Engineer: The target is a MoaD/ThiS family protein from a Nitrospinota bacterium: MRIILLPKGEEQEFSGRRRVAEVLKALDILPETVLVVKDNTLVTADEMVEADAVLRIIPVISGGHSGEMYQVS

The starting nanobody is: EVQLVESGGGLVQAGGSLRLSCAASGRTSSIEVLGWFRQAPGKERTFVARIYTGNGPTYYADSVKGRFTISRDNAKNTVYLQMNSLKPEDTAIYYCAALELSGDGYLEIYWGQGTQVTVSS

Structure prediction before any mutation:
């Protein structure tokens, strides 16, 4: 699966089917600090994702200005 | 264009409770997540709780689990934060946030102006 870290767009690869939480742990990311998008749909940390999934990870810890936008597809 | 208005902040003694409200207005039909963040003096804004629309799951920061409960009134586009067993370290400005996932493949984040919560020992 491909992992895209927004806003910079850095990519990571993981093999096999796994939970979103396992991906976040491997990246040293706390689940509460991010949103995860798969196929233009928000997914939660406990969801299983398939080996061919593309996940976009969006940080939500630091507040920015209203109307911040992230390309997620 | 989503506007968020928080209310319900105030001064409370440790061990007490407060209920925060956040009313969302404007283009609210595409909101995917409503949530609460807080900013303590001299610190960065940190996540508190979020709720996904459509009876989706809730998430909490470890520091508030078991004490805070996020809930939503679907008919009013209003999200609530019930804060129980308050501690001095809960003192912060509490911000409401709304996340909109557009059909164009963009996620937008909107913030409220914040409401002050002060917990005295």
């Amino acid at each position: 699966m491909r992992i895209i870290l927004l806003p910079k767009g850095e990519e990571q690869e993981f093999s096999g089917r796994r939970r979103v939480a396992e991906v976040l742990k491997a990246l040293d990311i706390l689940p509460e600090t991010v949103l995860v998008v798969k196929d233009n749909t928000l997914v939660t940390a406990d969801e299983m994702v398939e080996a061919d999934a593309v996940l976009r990870i969006i940080p939500v810890i630091s507040g920015g200005h209203s109307g911040e936008m992230y390309q997620v597809s | 264009e989503v506007q968020l208005v928080e209310s319900g902040g105030g001064l409370v003694q440790a061990g007490g409770s407060l209920r925060l409200s956040c009313a969302a207005s404007g283009r609210t039909s595409s909101i995917e997540v409503l949530g609460w963040f807080r900013q303590a003096p001299g610190k960065e804004r940190t996540f508190v709780a979020r709720i996904y629309t459509g009876n989706g799951p809730t998430y909490y920061a470890d520091s508030v689990k078991g004490r805070f409960t996020i809930s939503r009134d679907n008919a009013k586009n209003t999200v609530y934060l019930q804060m129980n067993s308050l501690k001095p370290e809960d003192t912060a400005i509490y911000y409401c946030a709304a996340l909109e996932l557009s059909g164009d493949g963009y996620l937008e984040i909107y913030w409220g102006q914040g409401t002050q919560v002060t917990v005295s020992s």

Analyst: All structures and binding effects here are computed, and none has been tested experimentally.

Engineer: Numbering each chain sequentially, what does Leu107Asp in the binder's CDR3 do?

Analyst: It makes a poorer predicted binder, so the starting design remains the incumbent. Neither version settles into a reliable pose on the target, which leaves no contacts to explain the difference.

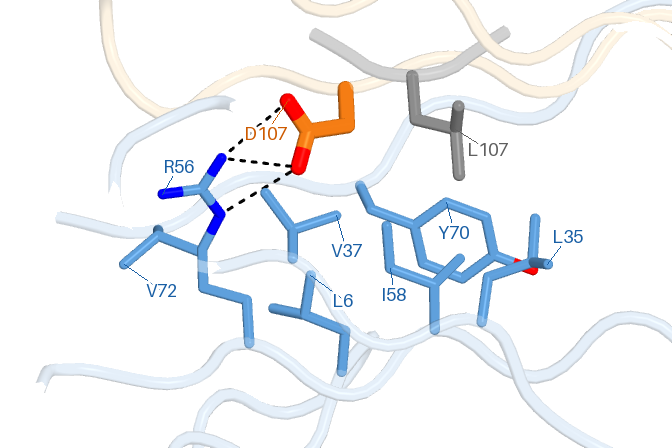
Leu107Asp near target Leu35, Ile58 and Tyr70, with the old side chain gray, the new one orange and target residues blue. Throughout, dashed lines are the polar contacts of just the one model drawn; some don't hold up in repeat predictions, and the text doesn't count them.

Engineer: What about Gly54Arg in CDR2?

Analyst: This mutant is a far better predicted binder and becomes the incumbent. The complex now has a well-defined pose, in which Arg54 forms a salt bridge with target Glu47. Glycine has no side chain to offer that carboxylate, so the long, positive arginine plausibly helps fix the binder's orientation.

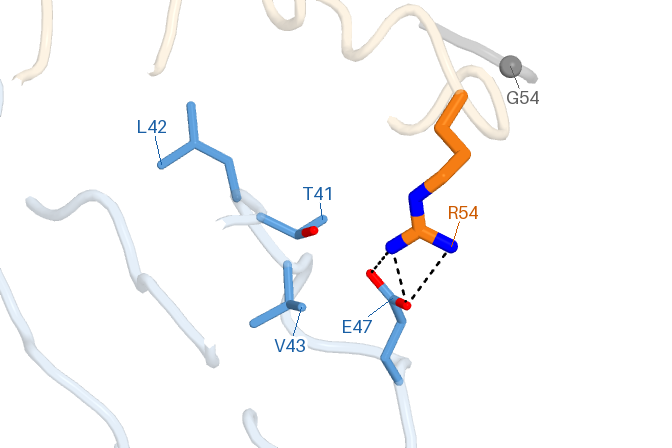
Gly54Arg near target Leu42 and Glu47, with the old binder laid onto the new pose.

Engineer: With Arg54 in place, how does Gly105Tyr in CDR3 fare?

Analyst: It is a far poorer predicted binder. Gly105 makes a backbone-to-backbone hydrogen bond with target Val72, whereas the mutant cannot be placed reliably. The ring may crowd the pairing, or the loop may need a conformation that glycine adopts most easily.

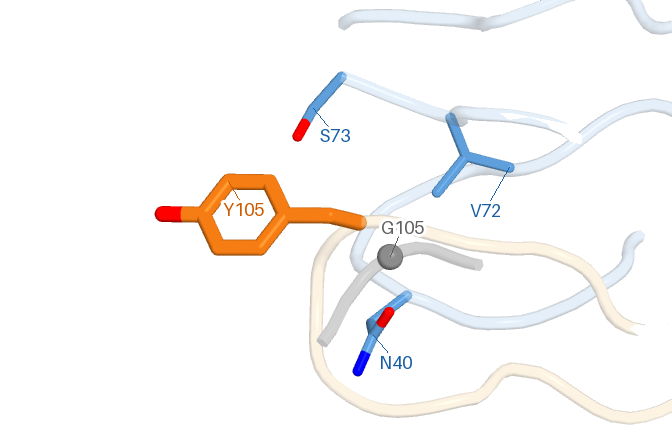
Gly105Tyr beside target Asn40, Val72 and Ser73.

Engineer: And a smaller side chain there, Gly105Ser?

Analyst: That also gives a far poorer predicted binder, so Gly105 stays. The pose that pairs it with target Val72 again becomes uncertain. Since even serine is disfavored, I infer a need for glycine's backbone freedom, or a space too tight for a side chain.

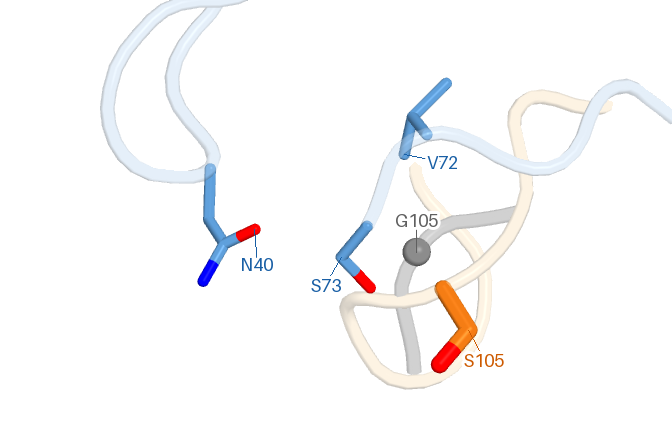
Gly105Ser beside target Asn40, Val72 and Ser73.

Engineer: What happens with Tyr52Asp in CDR2?

Analyst: The result is a far poorer predicted binder. Tyr52 rests against target Thr44, and with aspartate no dependable pose emerges. A short, charged side chain probably cannot cover the surface that the ring does.

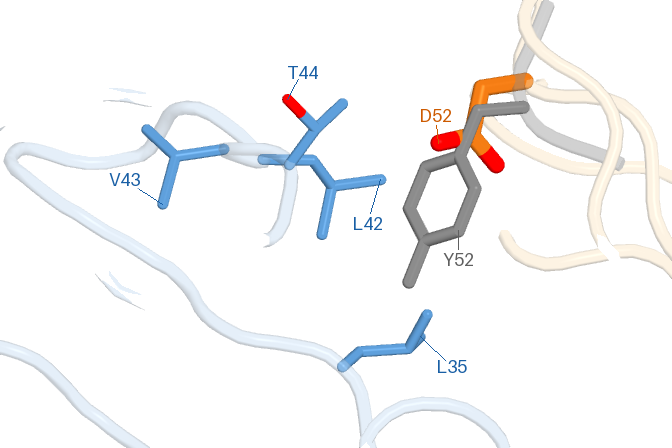
Tyr52Asp with target Leu35, Leu42 and Thr44.

Engineer: How about Arg50Gly, also in CDR2?

Analyst: This one is a far poorer predicted binder. Arg50 hydrogen-bonds to the backbone of target Pro31, Glu32 and Val34, and lies against target Glu32 and Leu35. Glycine removes the whole side chain and the docking becomes uncertain, suggesting that arginine anchors the binder by donating hydrogen bonds to exposed carbonyls.

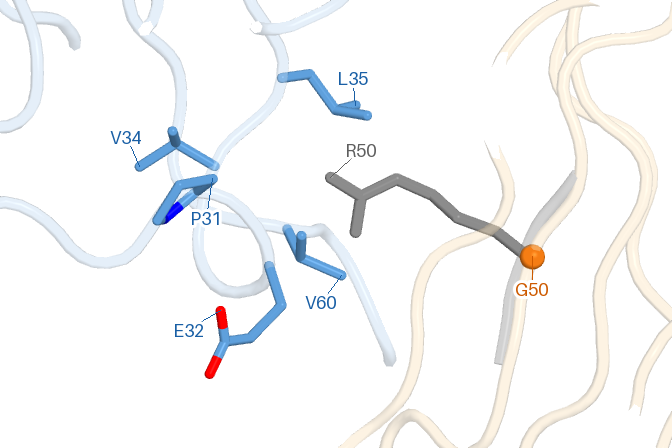
Arg50Gly near target Pro31, Glu32, Val34 and Leu35, with the mutant laid onto the earlier pose.

Engineer: What does Tyr110Met in CDR3 do?

Analyst: It yields a far poorer predicted binder. Tyr110 sits against target Gly67, while methionine finds no lasting partner. Binder Trp111 gains a hydrogen bond to the backbone of target His65, but binder Phe37 and Arg45 lose target Ser62, and binder Ile109 loses target Ile61. The ring may help position this stretch of the target.

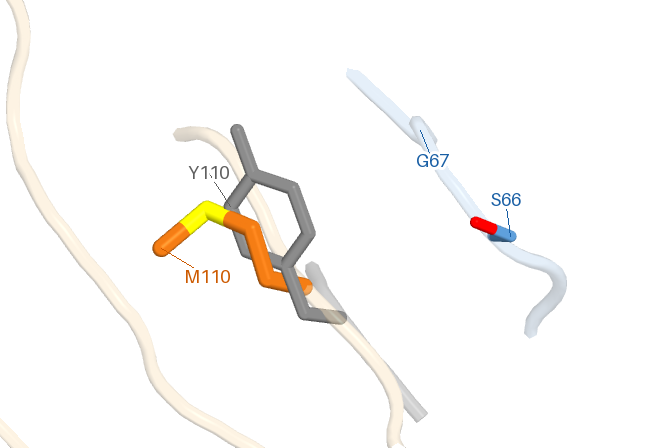
Tyr110Met beside target Ser66 and Gly67.

Engineer: And Tyr106Phe in the same loop?

Analyst: Predicted binding is about the same, and the incumbent keeps tyrosine. Both rings lie against target Met69 and Gln71, so the hydroxyl appears to add little.

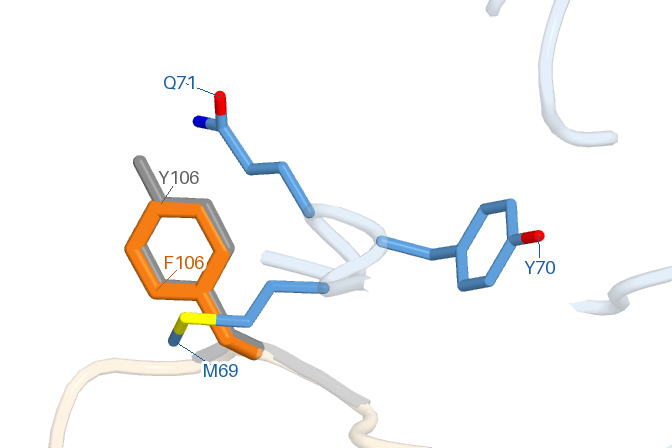
Tyr106Phe with target Met69, Tyr70 and Gln71.

Engineer: How does Leu101Ile in CDR3 compare?

Analyst: It is a better predicted binder and joins Arg54 in the incumbent. Leucine touches target Asn40 and Thr41; isoleucine keeps those and reaches target Val37 and Val72. Branching nearer the backbone seems to fit these valines better.

Elsewhere, binder Glu32 gains contact with target Thr41, and binder Val33 and Tyr52 with target Leu42. Binder Phe37 and Arg45 lose target Ser62, and binder Ile109 loses its backbone hydrogen bond with target Gly67, so the benefit may reflect a wider shift in fit.

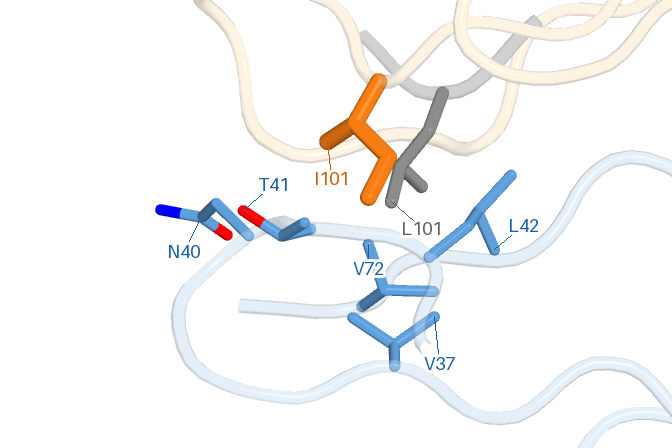
Leu101Ile among target Val37, Asn40, Thr41 and Val72.

Engineer: What comes of Tyr59His in CDR2?

Analyst: A far poorer predicted binder. Tyr59 contacts target Pro31, Glu32 and Ala45 and hydrogen-bonds to the Ala45 backbone. Histidine retains only Pro31 and Glu32, probably because it is too short to span the patch. Packing is also lost between binder Glu32 and target Thr41, and between binder Phe47 and target Val60.

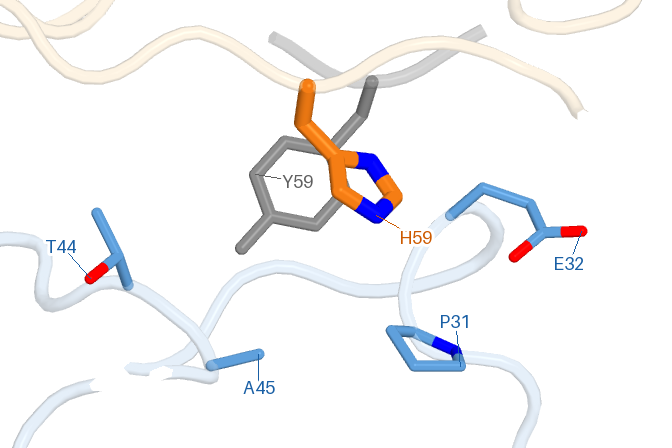
Tyr59His with target Pro31, Glu32 and Ala45.

Engineer: Back in CDR3, what about Leu107Phe?

Analyst: Phenylalanine makes it a far poorer predicted binder. In the incumbent, Leu107 nestles against target Ile58 and Tyr70 and pairs with the Tyr70 backbone, but the mutant has no trustworthy pose. With aspartate also disfavored earlier, the site seems to want a nonpolar side chain of leucine's size and shape.

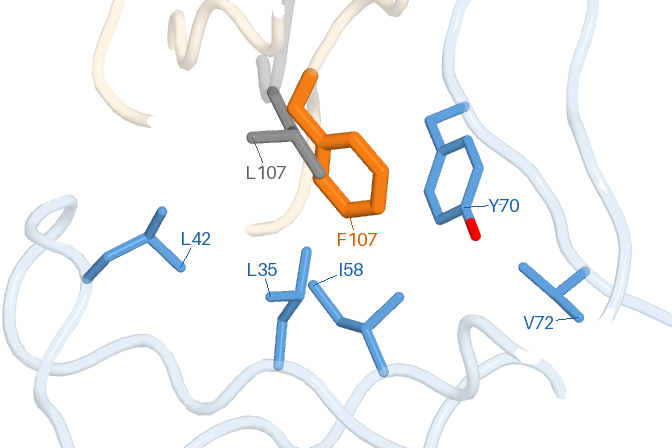
Leu107Phe among target Leu35, Ile58 and Tyr70.

Engineer: And Leu99Asn in that loop?

Analyst: The mutant is a poorer predicted binder. Leu99 presses against target Leu35, whereas asparagine only grazes target Leu35 and Leu42. A polar amide is likely a weak match for these hydrocarbon side chains.

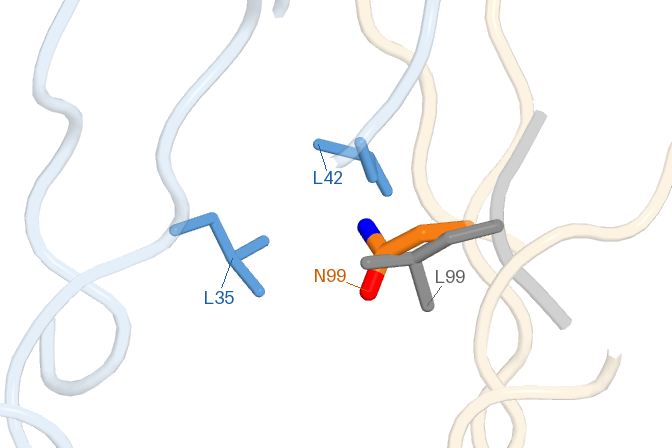
Leu99Asn beside target Leu35 and Leu42.

Engineer: How does Arg50Ser in CDR2 turn out?

Analyst: It is a far poorer predicted binder, with no settled pose. Serine can form hydrogen bonds, but presumably cannot reach the backbone of target Pro31, Glu32 and Val34 or cover target Leu35 as arginine does. That agrees with the glycine result.

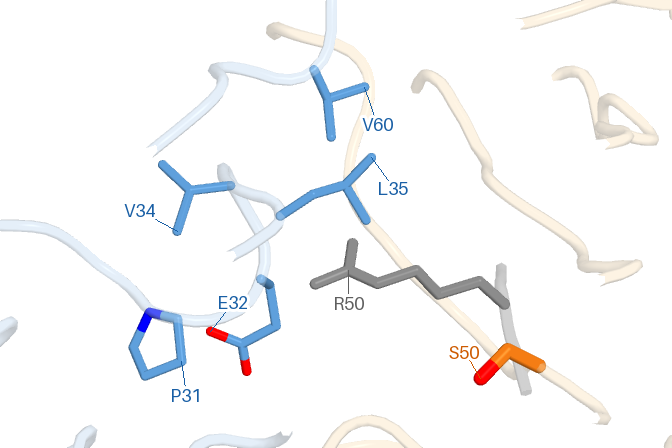
Arg50Ser near target Pro31, Glu32, Val34 and Leu35.

Engineer: What is the effect of Glu108Gln in CDR3?

Analyst: Predicted binding is essentially unchanged, so the substitution is not kept. Glutamate only brushes target Met69, and glutamine makes no consistent contact, which suggests the charge matters little here.

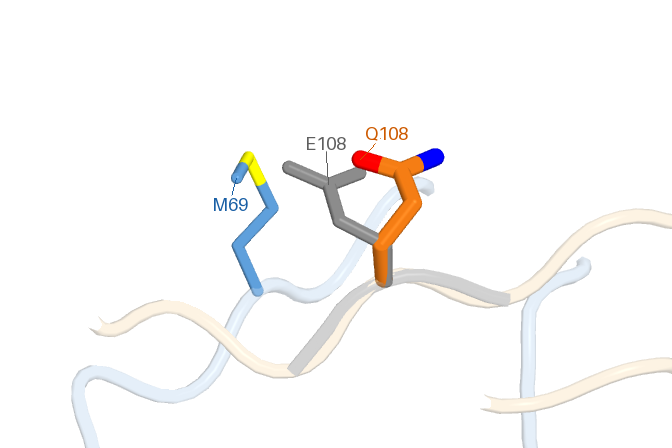
Glu108Gln beside target Met69.

Engineer: What about Tyr52Leu in CDR2?

Analyst: Leucine gives a far poorer predicted binder. Tyr52 now covers target Leu42 and Thr44, and the mutant lacks a convincing pose. Since neither aspartate nor leucine replaces it, the broad ring, perhaps with its hydroxyl, seems to matter beyond simple hydrophobicity.

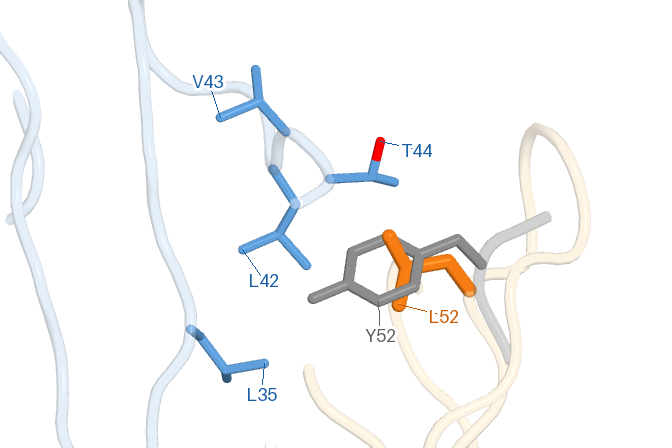
Tyr52Leu with target Leu35, Leu42 and Thr44.

Engineer: And Glu32Phe in the binder's CDR1?

Analyst: That is a far poorer predicted binder. Both side chains contact target Thr41 and Leu42, but only glutamate hydrogen-bonds to the Leu42 backbone. Losing that bond is the likely cost, and a new contact between binder Tyr106 and target Tyr70 does not make up for it.

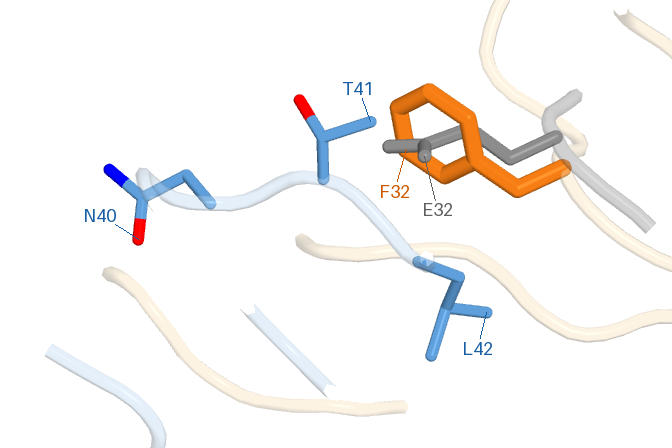
Glu32Phe near target Asn40, Thr41 and Leu42.

Engineer: How does Pro57Val in CDR2 fare?

Analyst: It makes a better predicted binder and is carried forward in the incumbent. Valine rests on target Thr44 just as proline does, but binder Asn55 gains a hydrogen bond to that threonine, and binder Leu99 gains contact with target Leu42. Releasing proline's backbone constraint may let the loop settle more favorably.

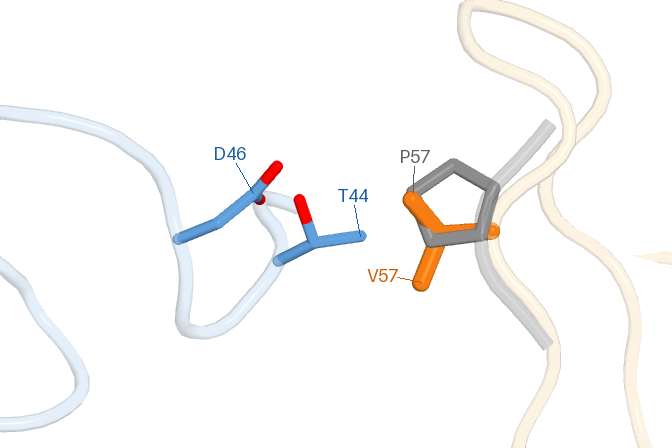
Pro57Val beside target Thr44 and Asp46.

Engineer: What does Glu108Ser in CDR3 do?

Analyst: It is a comparable predicted binder, and the incumbent stands. Glutamate skims target Met69, while serine lightly touches target Glu68 and Met69. Binder Leu107 loses its packing against target Tyr70 at no evident cost. As with glutamine, position 108 looks peripheral.

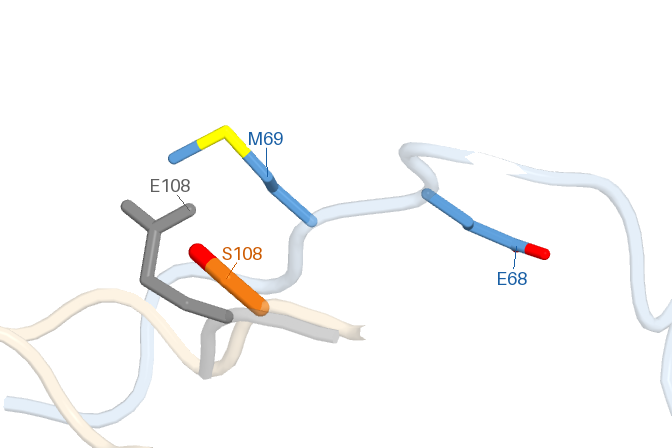
Glu108Ser beside target Glu68 and Met69.

Engineer: And Tyr106Ile in CDR3?

Analyst: Predicted binding stays about level, so tyrosine remains. Isoleucine keeps the contact with target Met69 and gives up target Gln71, which instead hydrogen-bonds to the backbone of binder Asp104 and Gly105. Those changes may offset each other.

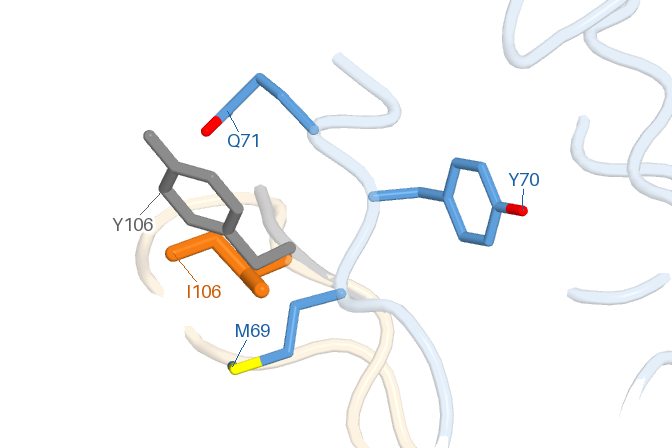
Tyr106Ile with target Met69, Tyr70 and Gln71.

Engineer: Which design is best overall?

Analyst: Gly54Arg+Pro57Val+Leu101Ile is a far better predicted binder than the start and has a confidently modeled interface: EVQLVESGGGLVQAGGSLRLSCAASGRTSSIEVLGWFRQAPGKERTFVARIYTRNGVTYYADSVKGRFTISRDNAKNTVYLQMNSLKPEDTAIYYCAALEISGDGYLEIYWGQGTQVTVSS

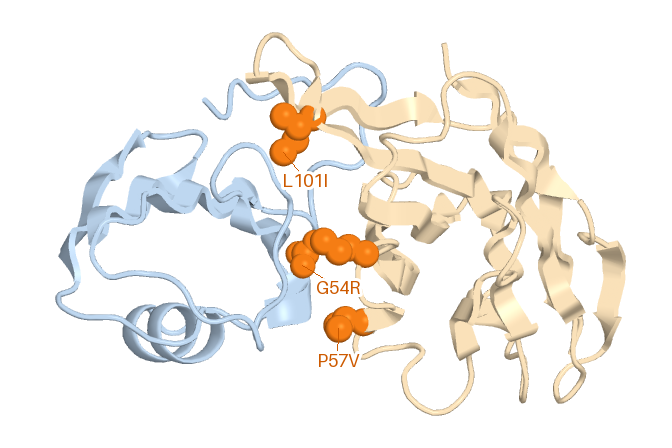
The final complex, with the target pale blue, the binder pale orange and the Gly54Arg+Pro57Val+Leu101Ile side chains as orange spheres.

Engineer: What does this target want from a binder?

Analyst: The predictions favor a CDR2 with long polar and aromatic side chains. Arg50 reaches the target backbone at Pro31, Glu32 and Val34, while Arg54 pairs with target Glu47 and bonds to the target's Leu42 backbone. Tyr52 covers target Leu42 and Thr44, Tyr59 reaches the target's Ala45 backbone, and valine is preferred to proline at 57. In CDR1, binder Glu32 supplies another hydrogen bond to target Leu42.

In CDR3, they favor well-fitted aliphatic residues: Leu99 against target Leu35 and Leu42, Ile101 against target Val37 and Val72, and Leu107 against target Tyr70. Binder Gly105 and Leu107 also pair with the target's backbone at Val72 and Tyr70. Binder positions 106 and 108 tolerate the substitutions tried, without a predicted gain.

On the binder, the predictions argue against shortening Arg50, adding a side chain at 105, placing phenylalanine at 32 or 107, making 99 or 107 polar, or giving up tyrosine at 52, 59 or 110.